# Shaping a minibinder against a PadR-family regulator

The target was the N-terminal domain-containing PadR protein of a Chloroflexota bacterium, one of a family of transcription regulators. Its binding site combined helices and loops, with both hydrophobic and charged side chains.

Target sequence: MEGISVSETRLATLSLLRHGPLHGYEIKKTLERECIDMWSAIPLATLYNELNKMTREGFIEKAGIQVESGRARSMFEITERGRSAFVEMVREAWLVNQPVPIPLFIAVAALDVLPQDELVGLIRRRIRIVEKQCDIVEPQDENGHVRDGPFLGVRAVTDRFRAHLEAELGWLQGLLERVENGET

The starting binder had 68 residues and two helices: SDYDPDELDINEAKFLMTYHFALHMVYFFAYLAAKKKGDPAAKLLKKNHDKEKKRFVKYYKRYKKLAQ

Folding the sequences together gives this model.
Amino acid sequence: MEGISVSETRLATLSLLRHGPLHGYEIKKTLERECIDMWSAIPLATLYNELNKMTREGFIEKAGIQVESGRARSMFEITERGRSAFVEMVREAWLVNQPVPIPLFIAVAALDVLPQDELVGLIRRRIRIVEKQCDIVEPQDENGHVRDGPFLGVRAVTDRFRAHLEAELGWLQGLLERVENGET
Amino acid sequence: SDYDPDELDINEAKFLMTYHFALHMVYFFAYLAAKKKGDPAAKLLKKNHDKEKKRFVKYYKRYKKLAQ
Repeated sequence: MEGISVSETRLATLSLLRHGPLHGYEIKKTLERECIDMWSAIPLATLYNELNKMTREGFIEKAGIQVESGRARSMFEITERGRSAFVEMVREAWLVNQPVPIPLFIAVAALDVLPQDELVGLIRRRIRIVEKQCDIVEPQDENGHVRDGPFLGVRAVTDRFRAHLEAELGWLQGLLERVENGET
Repeated sequence: SDYDPDELDINEAKFLMTYHFALHMVYFFAYLAAKKKGDPAAKLLKKNHDKEKKRFVKYYKRYKKLAQ
């Protein structure tokens, strides 16, 4: 069993190709235009290596040749095996839980590094930051302006941000109380 | 809902770019699916995609400036 197997670039590429054949340049331009390359931190120079790898693995195939600026360029098309792989990558993406960032682990493990008054102040500042973030994230519209349409994903993303912020706030408030009571 | 990027600190810019990037991505892929199906919702999804992308880019530029 492979470990974390979801590649953001591969998942995004297959997600594009499931809607029809694309030239490699069109995939590259879309990733760049939609800022996926920046977000995933994967250089676009590796895109063609990934396309070649997916072709060798049978997830995509060359569908034809299009001449552009005097050069022949291949169109890529998702295969049935590629569609199945995309679905499996989506399943895996639902099951991968990202770990808590290491700096936070270290800071919490070393609560005694800071004087109590300074630690209380930092926790209170973080609470204010999280409260402001809650104000930024729009309240869920439970009247379902997106509940029956293509907007479920937007509601789900907003709900996830809100649920995490509320959990973080509760955690910080509990931590603040314990630190103020002299626990270490 | 829209914040002046010149008034944001680095943490505020990072959160805003992250939130609006997530919304931008959801609208983008929903738009692609709706367009393929000929779903009339594609027009609204595209409008919201453009709006969220503009917000993301605005906050990302601020974040980059502060991170230098």

Structures and outcomes were all computed, with changes in binding reflecting how a model judged each predicted interface. Each design made replacements in the best binder so far, called the parent.

## The first helix and its neighbors

The first design combined F21I, M25Y and L45F. Binder F21 had rested on target C35 and W39, M25 on target I36, and L45 on target F151. It scored below the parent. I21 kept only W39 and Y25 merely grazed the target, while F45 still met F151. Looser packing along the first helix was a plausible cause.

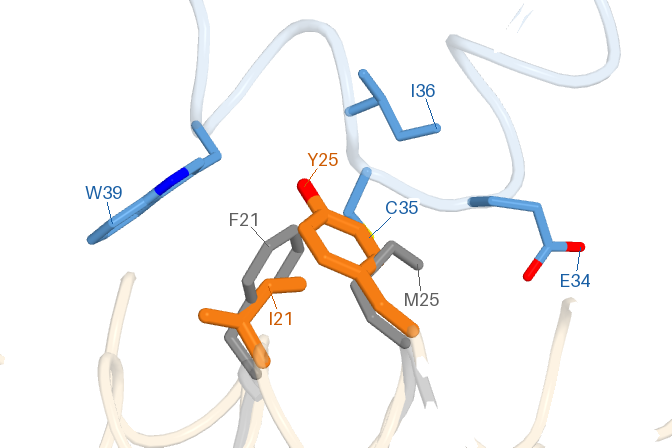
F21I and M25Y beside target E34, C35, I36 and W39, with old side chains gray, new ones orange and target residues blue. These views use one predicted model apiece and draw its polar contacts as dashes; some don't hold up in repeat predictions, and the text doesn't count them.

Binder V26 lay against target G153, V154 and V157, and Y27 against V154. Replacing them with V26T and Y27F was predicted to be tolerated, with no real gain, so the parent stayed. T26 lost V157 and F27 kept V154, suggesting that the tyrosine hydroxyl mattered little.

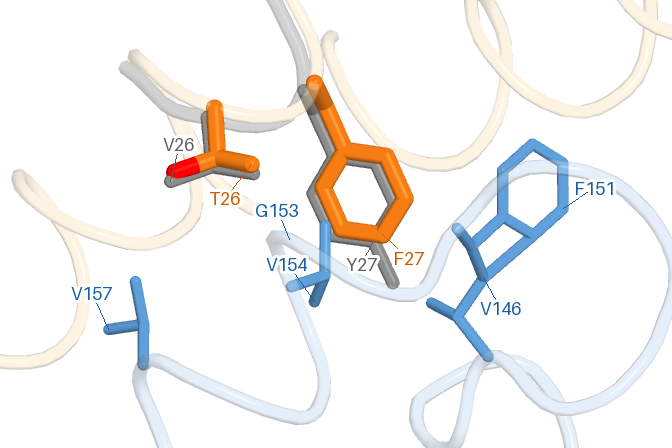
V26T and Y27F near target F151, G153, V154 and V157.

Next came F15H, M25R and K36L. Binder F15 had nestled among target Q133, I136, V137, F161 and L165, while M25 touched target I36 and K36 touched target H19. The set was expected to hurt. The model could not place this binder reliably, though putting polar side chains into two hydrophobic spots may have been costly.

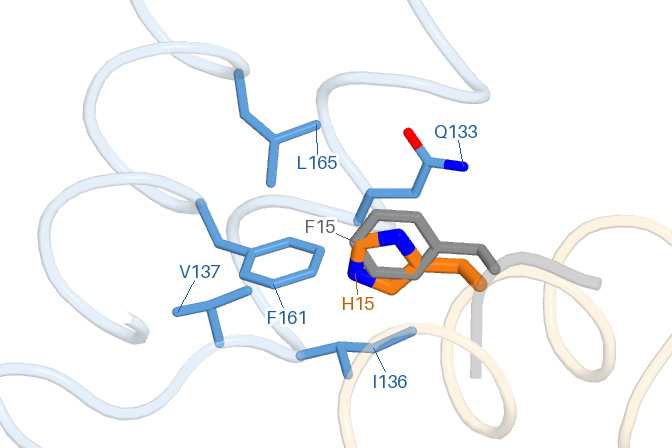
F15H with target Q133, I136, V137, F161 and L165.

F29W, L32A, K53N and F56Y spanned both helices. The original residues had met, respectively, target S15, H19, the R33 backbone, and the C35, M38 and W39 cluster. This design was predicted to be damaging. Its position on the target was also uncertain, leaving no contacts to explain the result.

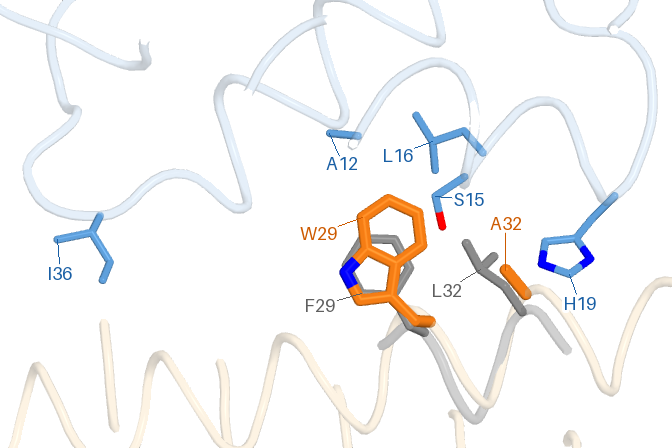
F29W and L32A near target S15, L16 and H19.

## Charged edges and hydrophobic patches

N11T and E52R changed two binder residues that had no steady hold on the target. The pair scored above the parent and was carried forward. R52 formed a salt bridge with target E138, as did binder R55, while T11 only brushed the surface. Swapping a negative charge for a positive one near E138 probably outweighed the lost hydrogen bond from binder Y19 to target T158.

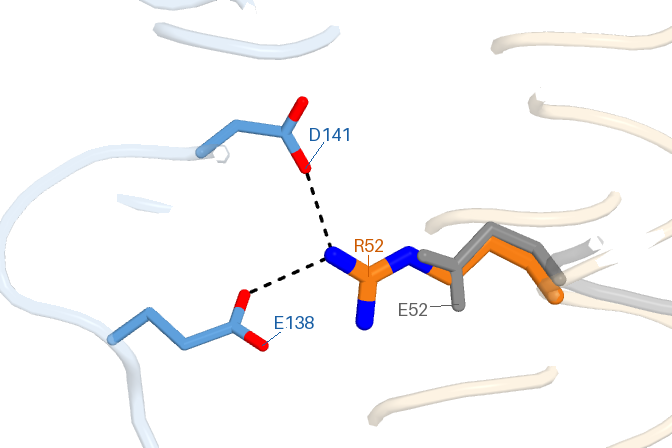
E52R near target E138 and D141.

The following design tried F28L, A41E and the reversal R52E. Binder F28 had covered target L16, T30 and E34, A41 had skimmed target P150 and F151, and R52 had paired with target E138. The combination was expected to hurt. L28 reached only E34, and both salt bridges to E138 vanished. E41's new contacts with target V146 and P150 apparently did not compensate.

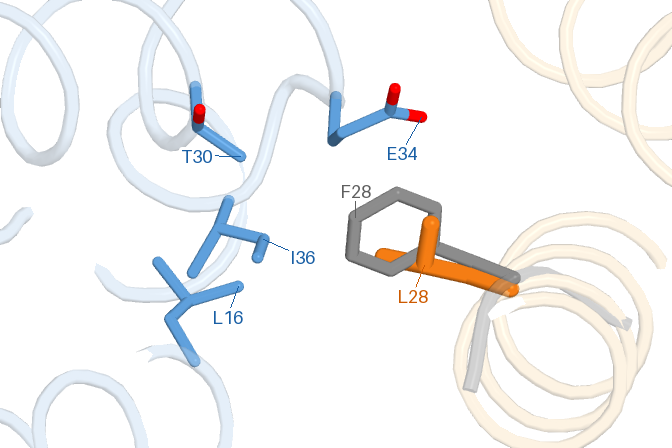
F28L against target L16, T30, E34 and I36.

L16V, A22F and A33I altered binder residues that touched target I136, F161 and, faintly, H19. They scored below the parent. F22 added target W39, but binder F21, V26 and K36 each lost a contact. The bulky ring may have disturbed the neighboring fit.

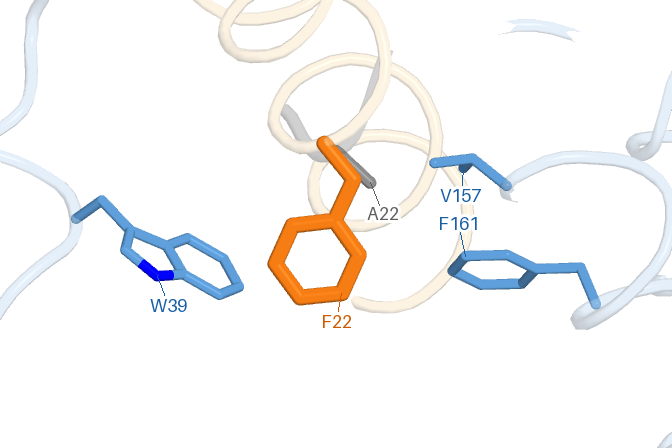
A22F among target W39, V157 and F161.

Another design joined F15W, L45G, F56Y and Y60F. Binder F15 had occupied the patch around target I136 and F161, L45 had met target P150 and F151, and F56 and Y60 had shared target M38. It was predicted to be damaging. W15 and F60 kept their partners, but G45 nearly lost touch, Y56 retained only target C35, and the R55 salt bridge disappeared. Glycine likely cost both packing and helix stability.

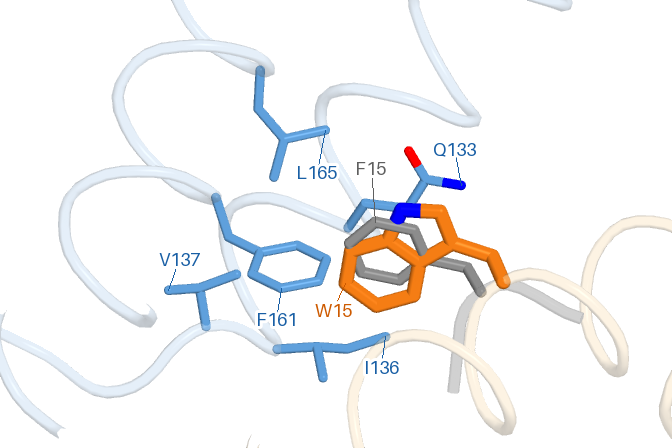
F15W among target Q133, I136, V137, F161 and L165.

## Along the first helix

Binder E12 formed a salt bridge with target K132, Y27 touched target V154, and L32 touched target H19. Together, E12D, Y27M and L32Y were predicted to be advantageous, and became the new parent. D12 kept the bridge and also lay against K132, M27 moved to target F151, and Y32 covered both target L16 and H19. The broader ring plausibly contributed, though no replacement was tested alone.

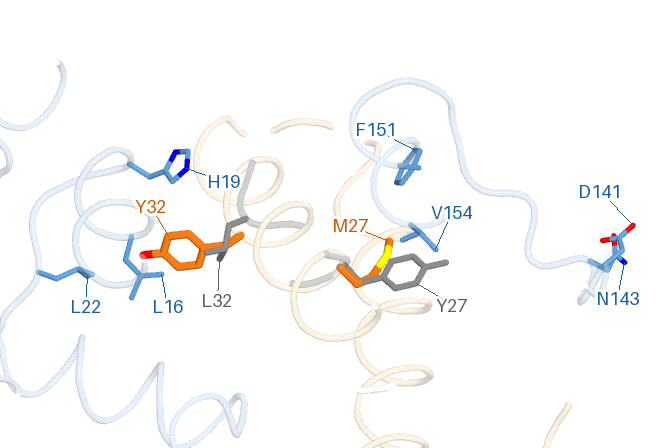
Y27M and L32Y near target L16, H19, F151 and V154.

F28T, K53N and F56M followed. Binder F28 now spanned target L16, T30, E34 and I36, K53 hydrogen-bonded to the target R33 backbone, and F56 met target C35. The design scored below its parent. The binder shifted, T28 held only E34, with a hydrogen bond, and N53 and M56 made little or no contact. As with leucine earlier, a smaller residue at 28 seemed unable to stand in for the ring.

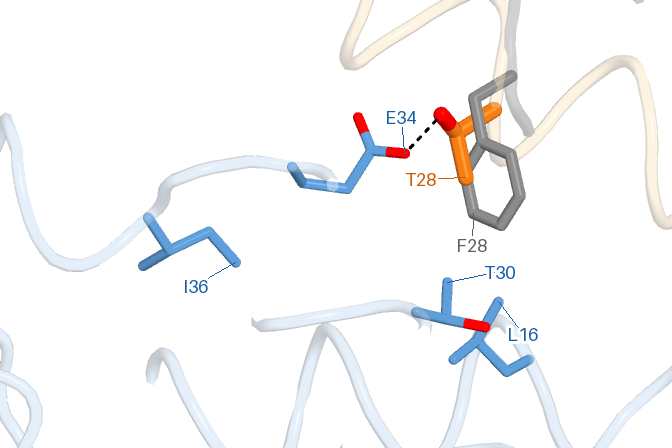
F28T near target L16, T30, E34 and I36.

L16A and Y32L trimmed the binder leucine on target I136 and the tyrosine on target L16 and H19. This was expected to hurt. A16 still touched I136, but L32 lost target L16, and binder A22, M27 and F28 each shed a contact. That supported a role for tyrosine at 32 without isolating it.

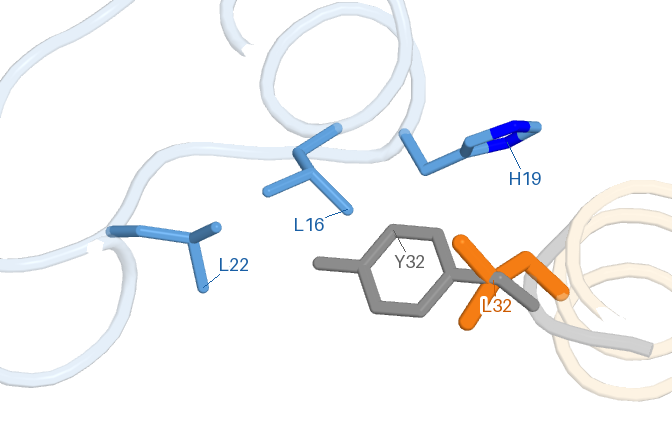
Y32L beside target L16, H19 and L22.

Of the residues changed by A22N, L44E and V57I, binder A22 had lain against target F161, L44 had no steady partner, and V57 had grazed target C35. The trio scored below the parent. N22 stayed on F161, while E44 and I57 found no lasting contact and binder M17 and T18 left target W39. A polar amide may have suited that hydrophobic surface poorly.

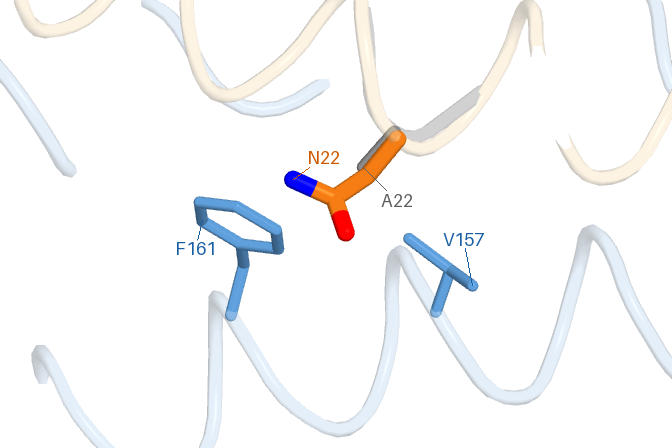
A22N next to target V157 and F161.

## Around target E34 and M38

M17A, T18I, H24R and A30L came as a group. Binder M17 and T18 had leaned on target W39, H24 had hydrogen-bonded to the target E34 backbone, and A30 had skimmed target P150. The group was expected to help and was kept. R24 bonded to the backbones of target R33 and E34 and formed a salt bridge with E34, while I18 met target F161. A17 and L30 made little or no contact, so arginine's charge and reach and isoleucine's packing were the likelier contributors.

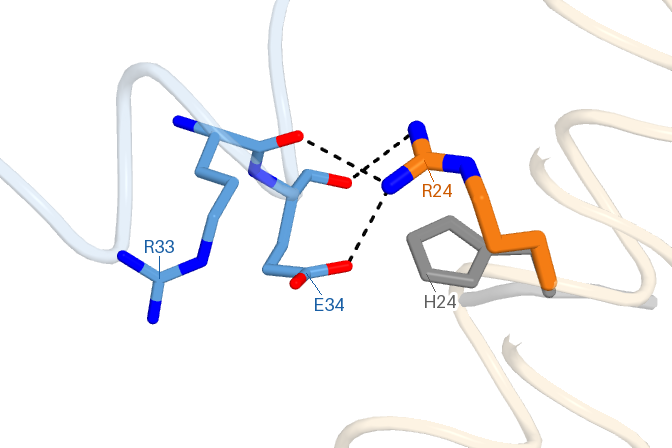
H24R with target R33 and E34.

By now binder K53 sat near the like-charged target R33, and F56 only brushed target M38. K53H and F56Y scored above the parent and were adopted. H53 probably eased the repulsion, while Y56 rested on target M1 and M38 and hydrogen-bonded to the M38 backbone. F56Y had appeared in two lower-scoring designs, so its value may have depended on the surrounding residues.

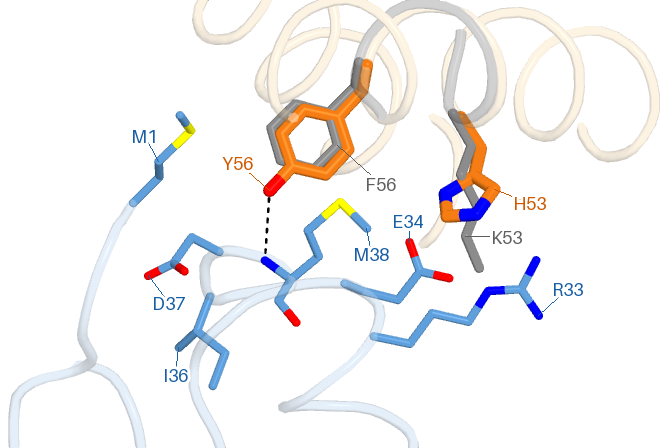
F56Y and K53H near target M1, R33 and M38.

D12E, A17F and H53K replaced the binder aspartate paired with target K132, an alanine grazing target M1, and the histidine beside target R33. They were predicted to be damaging. F17 reached M1, but E12 lost the salt bridge, K53 restored the like-charge pairing, and binder I18 left target M1 and F161. Poorer charge matching likely played a part.

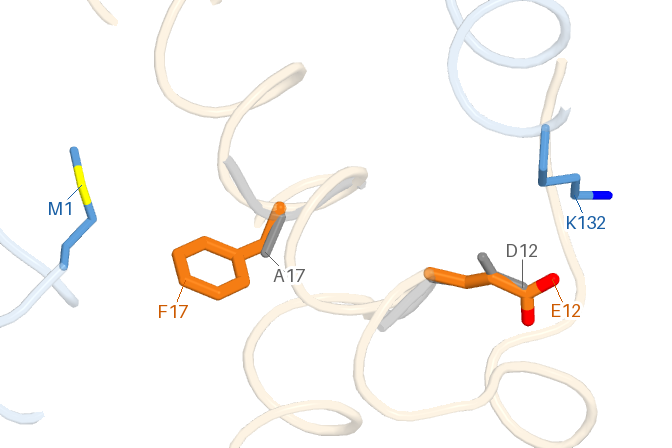
D12E and A17F with target M1 and K132.

## What the target wants

The best design was the parent that added K53H and F56Y. It scored far above the start, with a confidently predicted interface.

Final sequence: SDYDPDELDITDAKFLAIYHFALRMVMFFLYYAAKKKGDPAAKLLKKNHDKRHKRYVKYYKRYKKLAQ

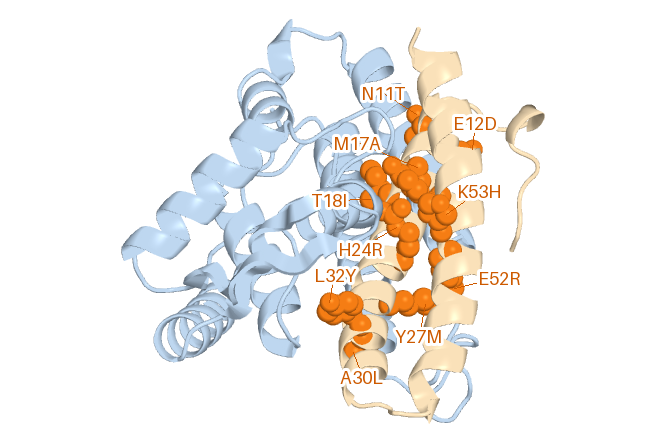
The final complex, with the target pale blue, the binder pale orange and side chains that differ from the start as orange spheres.

The predictions favored a hydrophobic first helix: binder F15, I18, Y19 and A22 against target F161 and its neighbors, and aromatic F28, F29 and Y32 around target L16. On the second helix, binder L45 covered target F151, while Y56 and Y60 combined packing with hydrogen bonds around target M38.

They also favored matched charges, with binder D12 at target K132, R24 at target E34, and R52 and R55 at target E138. Features to avoid, all inferred from combined replacements, were smaller side chains at binder positions 28 and 32, bulky or polar ones at 22, glycine at 45, an acid at 52, and lysine at 53 when it sat close to target R33.